# Designing a minibinder against a Bacillota acyl-CoA thioesterase

The target is an acyl-CoA thioesterase from Bacillota.

Target sequence: MNLRSYKHKTQYYETDQMKIIHHSNYIRWFEEARSDFMEQIGMSYAKMEEKGFIVPVLSVSAEYKSMVRFGDTVIIDTKVVTYNGVKLALEYTIRDEETNELKTTGNSLHCFLNGDGRPVSLKRTAPEIHQLFFDSMDG

Starting binder sequence: GMVFIFRLPSGIEVTIIIDEQGKRMLVEFSAPIDLLRPENMRNVQRVVDEAVRRAEEIRRARQ

This is the structural model for those sequences.
Amino acid sequence: MNLRSYKHKTQYYETDQMKIIHHSNYIRWFEEARSDFMEQIGMSYAKMEEKGFIVPVLSVSAEYKSMVRFGDTVIIDTKVVTYNGVKLALEYTIRDEETNELKTTGNSLHCFLNGDGRPVSLKRTAPEIHQLFFDSMDG
Amino acid sequence: GMVFIFRLPSGIEVTIIIDEQGKRMLVEFSAPIDLLRPENMRNVQRVVDEAVRRAEEIRRARQ
Repeated sequence: MNLRSYKHKTQYYETDQMKIIHHSNYIRWFEEARSDFMEQIGMSYAKMEEKGFIVPVLSVSAEYKSMVRFGDTVIIDTKVVTYNGVKLALEYTIRDEETNELKTTGNSLHCFLNGDGRPVSLKRTAPEIHQLFFDSMDG
Repeated sequence: GMVFIFRLPSGIEVTIIIDEQGKRMLVEFSAPIDLLRPENMRNVQRVVDEAVRRAEEIRRARQ
């Protein structure tokens, strides 16, 4: 499945006093790119919640390779590394839109909760949602 | 690396690990399962901002 990249235009409030984008913003950028990815595969966060499921973040990591400055636009690609019905592992790459220079790589890990806040297997409890995530894996 | 631990008002504990060069960051969440709902994850960005800020201060003080 070929997914569109998420584009983020840097904002002034994301900078420190030296016009350098704070590294902490990447957590929010990953969240935005992840939300866009979910919409593209047909199962937005809103749809997940309508169907009684919550997808919390268990962990996020980032490796910063070069600085992003105010005025830059970045392209974020989200890829499913692993999905087994219980856990979803994603990988992110952030590149400069103009130069295509790799700026940051990252990863996030997620699980699935039902309405009672209990972890579930989508394979058993929501086979149609399970199939969307399964089909989103890149072989 | 530098380790920062925050407890959100919701009761979620956020552990943030930043290496000495500030090049790698890991954020982990710990909570009883019923607390992992999205509405309880507010302020995560704020504590990440704070951890990054503290790590930069520590690094500058060691120059």

Every structure and every effect on binding described here comes from computation, not from experiment.

## Trial 1: I33->Y/V52->A

The swaps I33->Y/V52->A are expected to hurt. In the starting binder, loop residue I33 rests against target L113, G117 and P119, while V52, in the helix, has no consistent target partner. The variant cannot be placed reliably on the target. Tyrosine may be too bulky for the loop's niche, but either swap could be responsible.

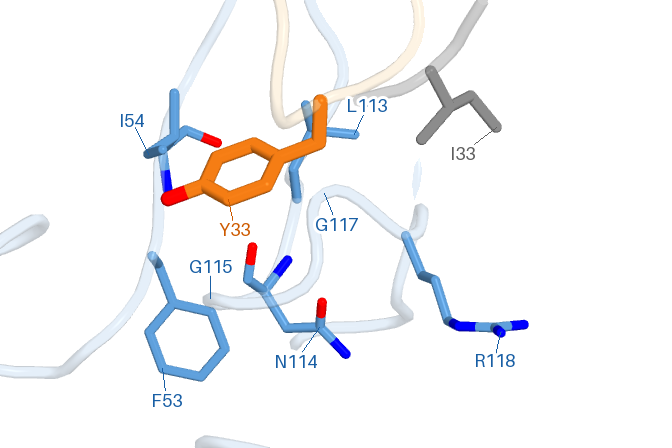
I33->Y overlaid on the earlier pose near target I54, L113 and G117, with the old side chain gray, the new one orange and target residues blue. Only one of the repeated predictions is pictured each time, with dashes for its possible hydrogen bonds; only those that persist from model to model count as bonds in the text.

## Trial 2: R24->K/M25->R/E28->H

With R24->K/M25->R/E28->H, the design is predicted to bind far worse than the start. All three positions lie on the binder's third strand, which pairs with a target strand. Originally, R24 leans on target E63, M25 meets target I27 and Y64, and E28 grazes target L58 and S59. No dependable pose emerges to show which change matters.

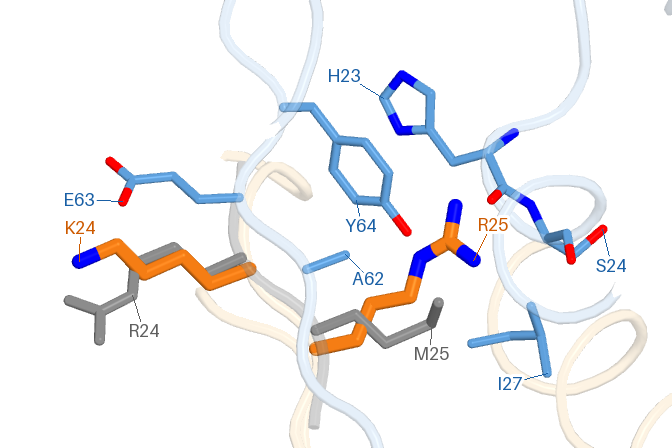
M25->R and R24->K overlaid on the earlier pose, near target I27, E63 and Y64.

## Trial 3: M25->R/L26->W

The pair M25->R/L26->W comes out far behind the start in the prediction. It puts a charge at binder position 25 and a large ring in place of L26, which lies against target S61. The variant's placement is uncertain. Arginine, shared with the previous trial, is a suspect, although tryptophan may contribute.

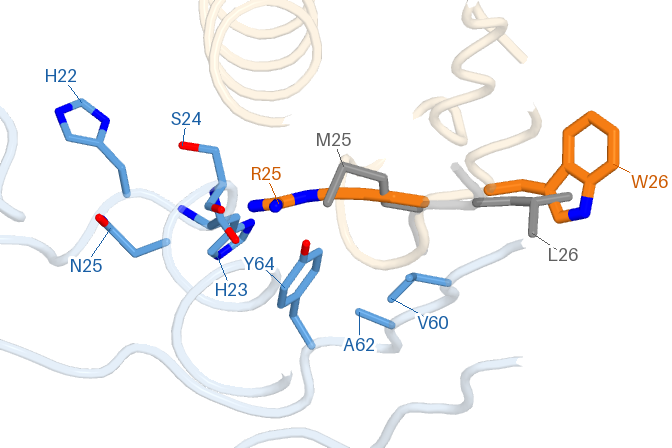
M25->R and L26->W superimposed on the earlier pose, with target H23, V60, A62 and Y64.

## Trial 4: E28->T/L36->I

E28->T/L36->I gives a much poorer predicted binder than the start. Binder E28 has only glancing contacts, while loop residue L36 sits against target P56. Both replacements branch close to the backbone and could alter the local fit, but without a trustworthy pose the cause stays open.

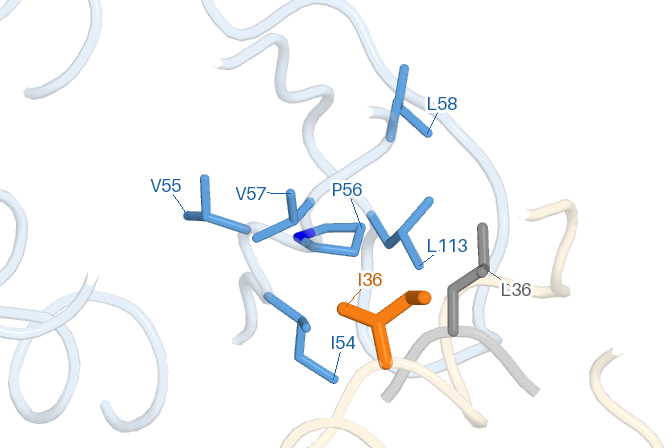
L36->I overlaid on the earlier pose beside target I54, P56 and L58.

## Trial 5: M25->R

On its own, M25->R is expected to hurt greatly. Binder M25 lays its side chain against target I27 and Y64 while its backbone hydrogen-bonds to target A62. With arginine, no convincing complex forms, probably because a charge is costly to bury on this largely nonpolar patch. This swap could by itself account for the losses in trials 2 and 3. The starting design remains the current lead.

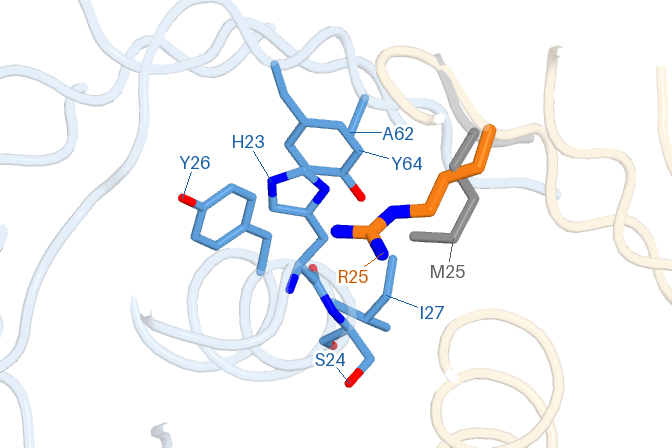
M25->R superimposed on the earlier pose among target I27, A62 and Y64.

## Trial 6: F29->L/D34->R

The F29->L/D34->R variant is predicted to bind better and becomes the current lead. Binder L29 keeps the backbone hydrogen bond to target L58 but loses the ring's packing against target V57, L58 and S59. In the binder's loop, D34 brushes target G117, and its replacement also brushes target D116, where a positive charge may be more welcome. Binder G22 gains a backbone hydrogen bond to target H23. Neither swap can be credited separately.

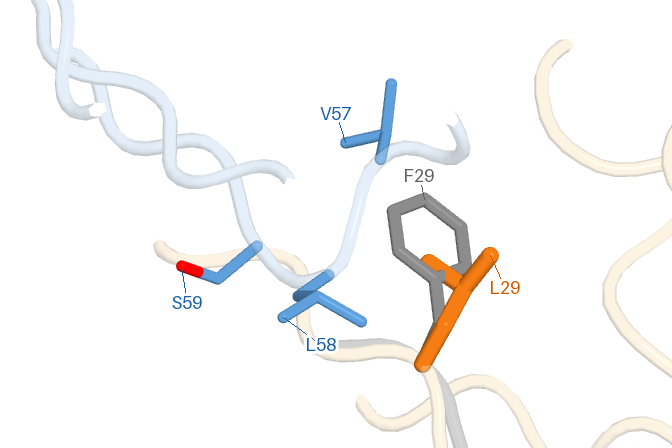
F29->L beside target V57, L58 and S59.

## Trial 7: R24->N

R24->N comes out behind the current lead in the prediction. Both side chains touch target E63, but asparagine lacks the positive charge that may complement this glutamate. The hydrogen bond from binder G22 to target H23 also disappears. R24 is retained.

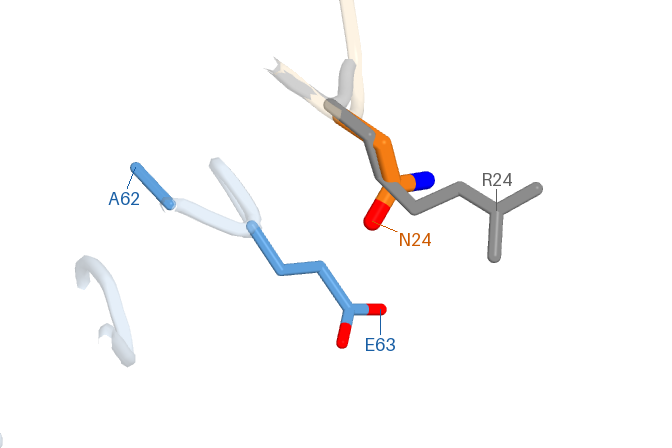
R24->N next to target A62 and E63.

## Trial 8: M25->L/L29->F/Q45->D

Together, M25->L/L29->F/Q45->D make a far better predicted binder. Binder L25 preserves methionine's contacts with target I27, A62 and Y64, and the restored F29 again meets target V57 and L58. On the binder's helix, Q45 touches target R28 and hydrogen-bonds to the backbone of target S24, whereas D45 forms a salt bridge with that arginine.

Elsewhere, binder D49 picks up a bond to the target S24 backbone, binder V52 moves from target S24 to H23, and binder G22 loses its hydrogen bond. The charge pair and recovered packing are plausible contributors, though their shares are unknown. All three swaps join R34 in the current lead.

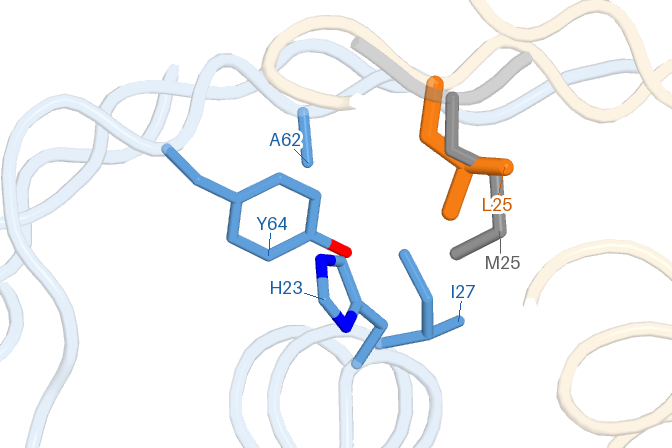
M25->L among target H23, I27, A62 and Y64.

## Trial 9: L25->W/V52->Y

The design carrying L25->W/V52->Y is predicted to bind worse than the current lead. Binder W25 keeps leucine's contacts, spreads onto target V60, S61 and A62, and hydrogen-bonds to target Y64. Binder Y52, like valine, touches target H23. These contacts do not explain the loss, and they show that touching more of the target need not improve a design.

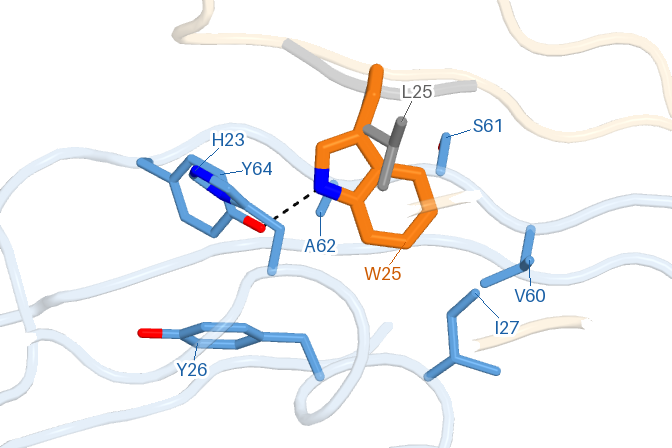
L25->W with target I27, V60, S61, A62 and Y64.

## Trial 10: V27->W

V27->W is expected to hurt severely. Binder V27 sits midway along the paired strand, where it rests on target V60 and shares a backbone hydrogen bond with it. The variant has no reliable pose, suggesting that so large a ring is hard to accommodate here.

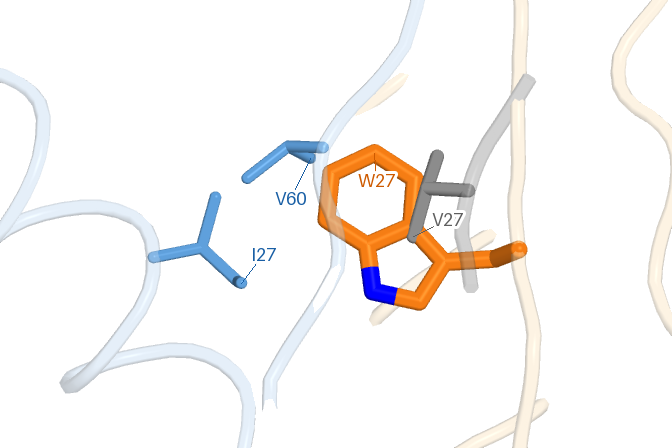
V27->W overlaid on the earlier pose near target I27 and V60.

## Trial 11: L25->A

The single swap L25->A yields a much poorer predicted binder. Alanine keeps the backbone bond to target A62 but no longer reaches target I27 or Y64, and binder R34 loses contact with target G117. Strand pairing alone appears insufficient at this position, which seems to need a nonpolar side chain long enough to cover the patch.

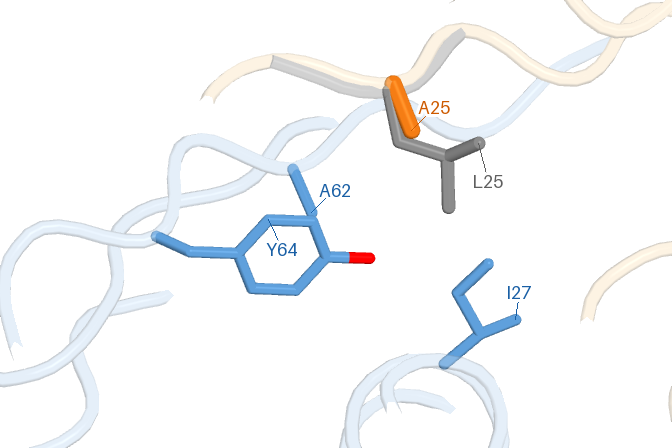
L25->A facing target I27, A62 and Y64.

## Trial 12: L26->T/V27->W/D49->Y

In the prediction, L26->T/V27->W/D49->Y comes out far behind the current lead. Binder T26 still touches target S61, and W27 reaches target I27, V57 and V60. Binder Y49 lies against target H22 and S24 but gives up aspartate's hydrogen bonds to that serine. Binder E56 also approaches the like-charged target D16, and binder R24 leaves target E63. Since V27->W is damaging alone, the other two swaps cannot be judged.

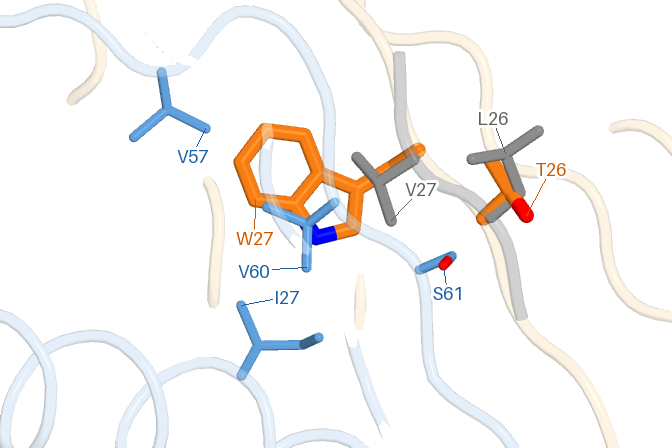
V27->W and L26->T near target I27, V57, V60 and S61.

## Trial 13: E28->H

With E28->H alone, the design is predicted to bind far worse. Binder E28 only skims target L58 and S59, yet the histidine variant cannot be positioned with confidence. Such faint contacts leave the size of the loss unexplained.

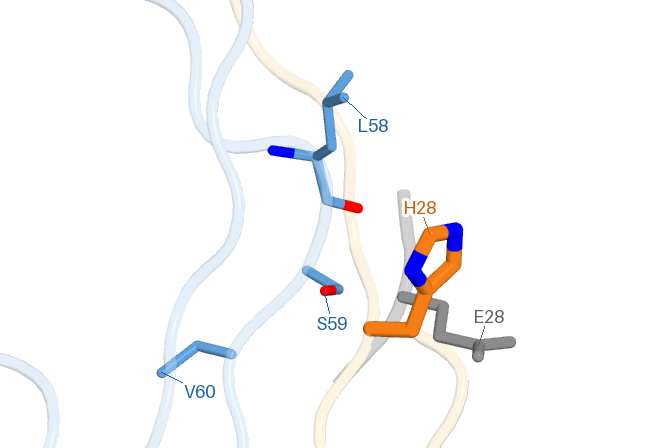
E28->H alongside target L58, S59 and V60.

## Trial 14: E28->K/F29->G

The swaps E28->K/F29->G are expected to hurt badly. One reverses the charge at binder position 28, and the other removes the ring covering target V57 and L58. Flexible glycine may also loosen the strand that bonds to target L58. No clear binding arrangement emerges, and the current lead stands.

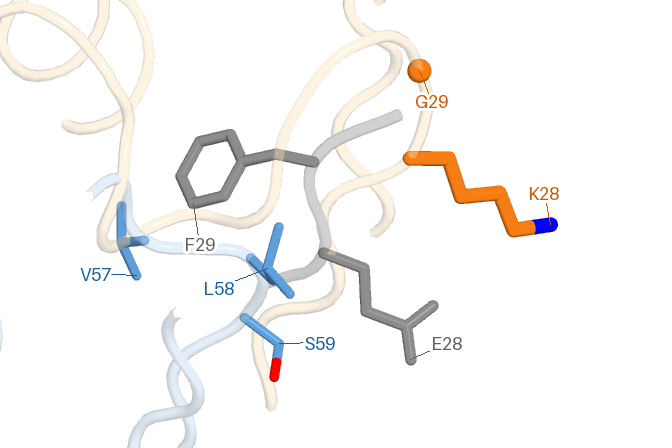
F29->G and E28->K superimposed on the earlier pose, with target V57, L58 and S59.

## Trial 15: L36->H

L36->H comes out far ahead in the prediction and is carried into the current lead. Where leucine rests on target P56, histidine lies against target Y45 and hydrogen-bonds to target E49. Its ring offers both a packing surface and polar nitrogens, which may suit these neighbours.

The whole binder also shifts. Its P32 settles onto target P56 and L58, its F29 trades packing on target L58 for S59, and its I33 and R34 leave target C111 and G117, respectively. Part of the gain may come from this new seating.

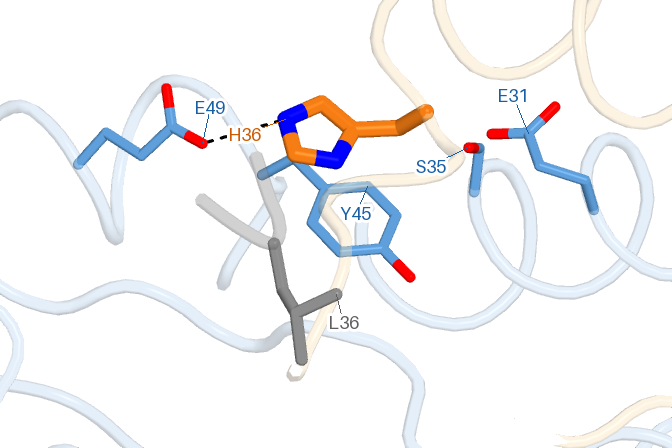
L36->H with the old binder overlaid on the new pose, near target E31, S35, Y45 and E49.

## Trial 16: M41->G

M41->G leaves predicted binding about the same. On the binder's helix, M41 spans target I27, R28 and E31, whereas glycine scarcely reaches the arginine. Binder L25, H36 and D49 also lose contacts. New ones may compensate, as binder D45 and D49 gain interactions with target S24 and binder V48 meets target I27. The current lead keeps methionine.

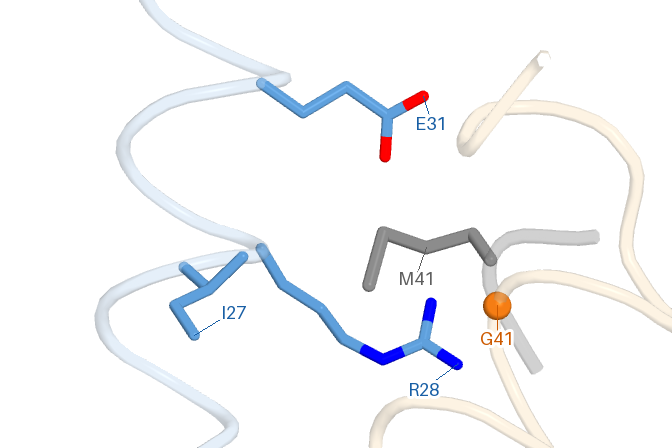
M41->G opposite target I27, R28 and E31.

## Trial 17: L26->H

The L26->H variant comes out roughly level with the current lead in the prediction. Binder L26 grazes target S59, V60 and S61, while histidine hydrogen-bonds to the last of these. That bond may merely replace one with water, and the swap is not kept.

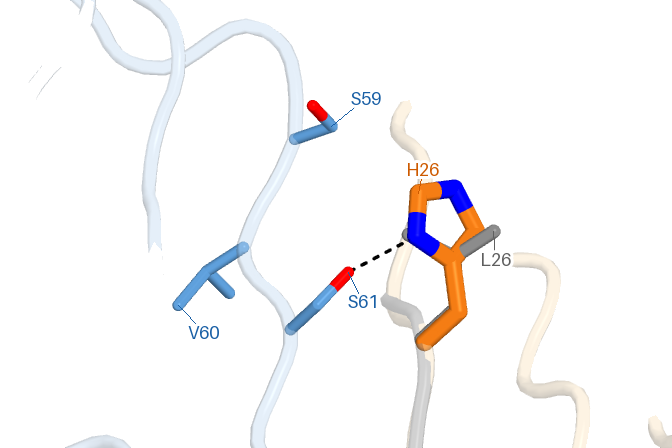
L26->H beside target S59, V60 and S61.

## Trial 18: V27->I/H36->Q

V27->I/H36->Q is expected to make little difference. The binder's new isoleucine keeps the backbone bond to target V60 and touches target I27, which binder L25 releases. Binder Q36 still rests on target Y45, but hydrogen-bonds to target E31 and Y45 instead of E49. Binder D49 and V52 move their contacts from target H22 toward S24 and H23. These exchanges appear to balance, and neither swap is adopted.

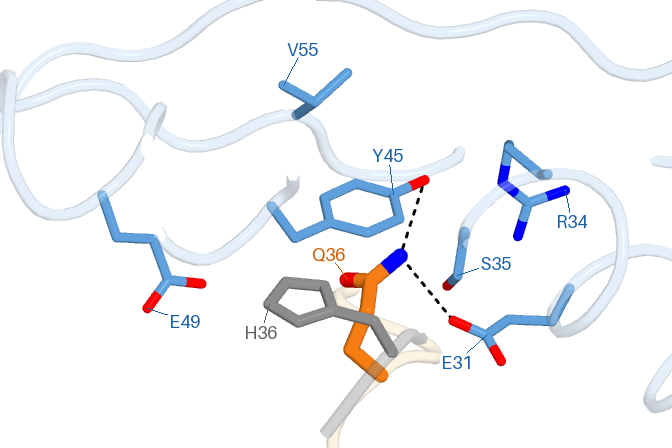
H36->Q among target E31, S35, Y45 and E49.

## The final design: M25->L/D34->R/L36->H/Q45->D

The best design overall comes from trial 15. It has a confidently modelled interface and is predicted to bind far better than the start.

Final binder sequence: GMVFIFRLPSGIEVTIIIDEQGKRLLVEFSAPIRLHRPENMRNVDRVVDEAVRRAEEIRRARQ

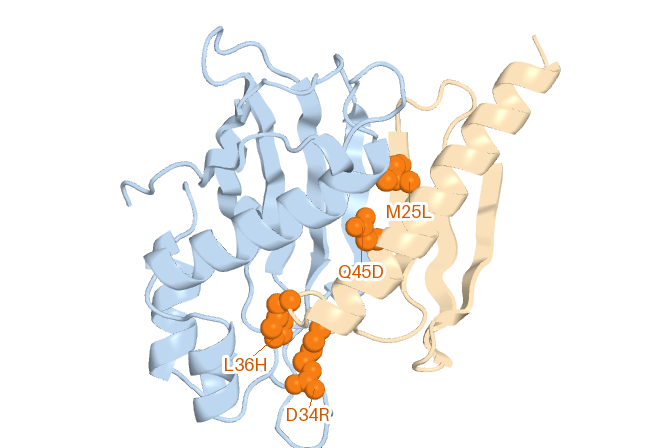
The whole final complex, with the target pale blue, the binder pale orange and side chains that differ from the start as orange spheres.

## What this target wants from a binder

The predictions favor a binder strand whose positions 23, 25, 27 and 29 pair with the backbone of target Y64, A62, V60 and L58. Along it, they favor arginine at 24 beside target E63, a medium-sized nonpolar residue at 25 against target I27 and Y64, and valine or perhaps isoleucine at 27. Phenylalanine at 29 adds packing, although leucine also appears in an improved design. Glutamate at 28 is worth keeping, since every variant that replaces it fares far worse.

Beyond the strand, the favored chemistry is more polar. The clearest single gain is histidine at binder position 36, facing target Y45 and E49, with glutamine a possible alternative. In the final model, binder R34 and D45 form salt bridges with target E49 and R28, though neither swap is tested alone, and binder D49 hydrogen-bonds to target H22 and S24.

The predictions argue against arginine or alanine at binder position 25, asparagine at 24, tryptophan at 27 and histidine at 28. Positions 26 and 41 each tolerate a substantial swap, while no variant that introduces tryptophan or tyrosine comes out ahead.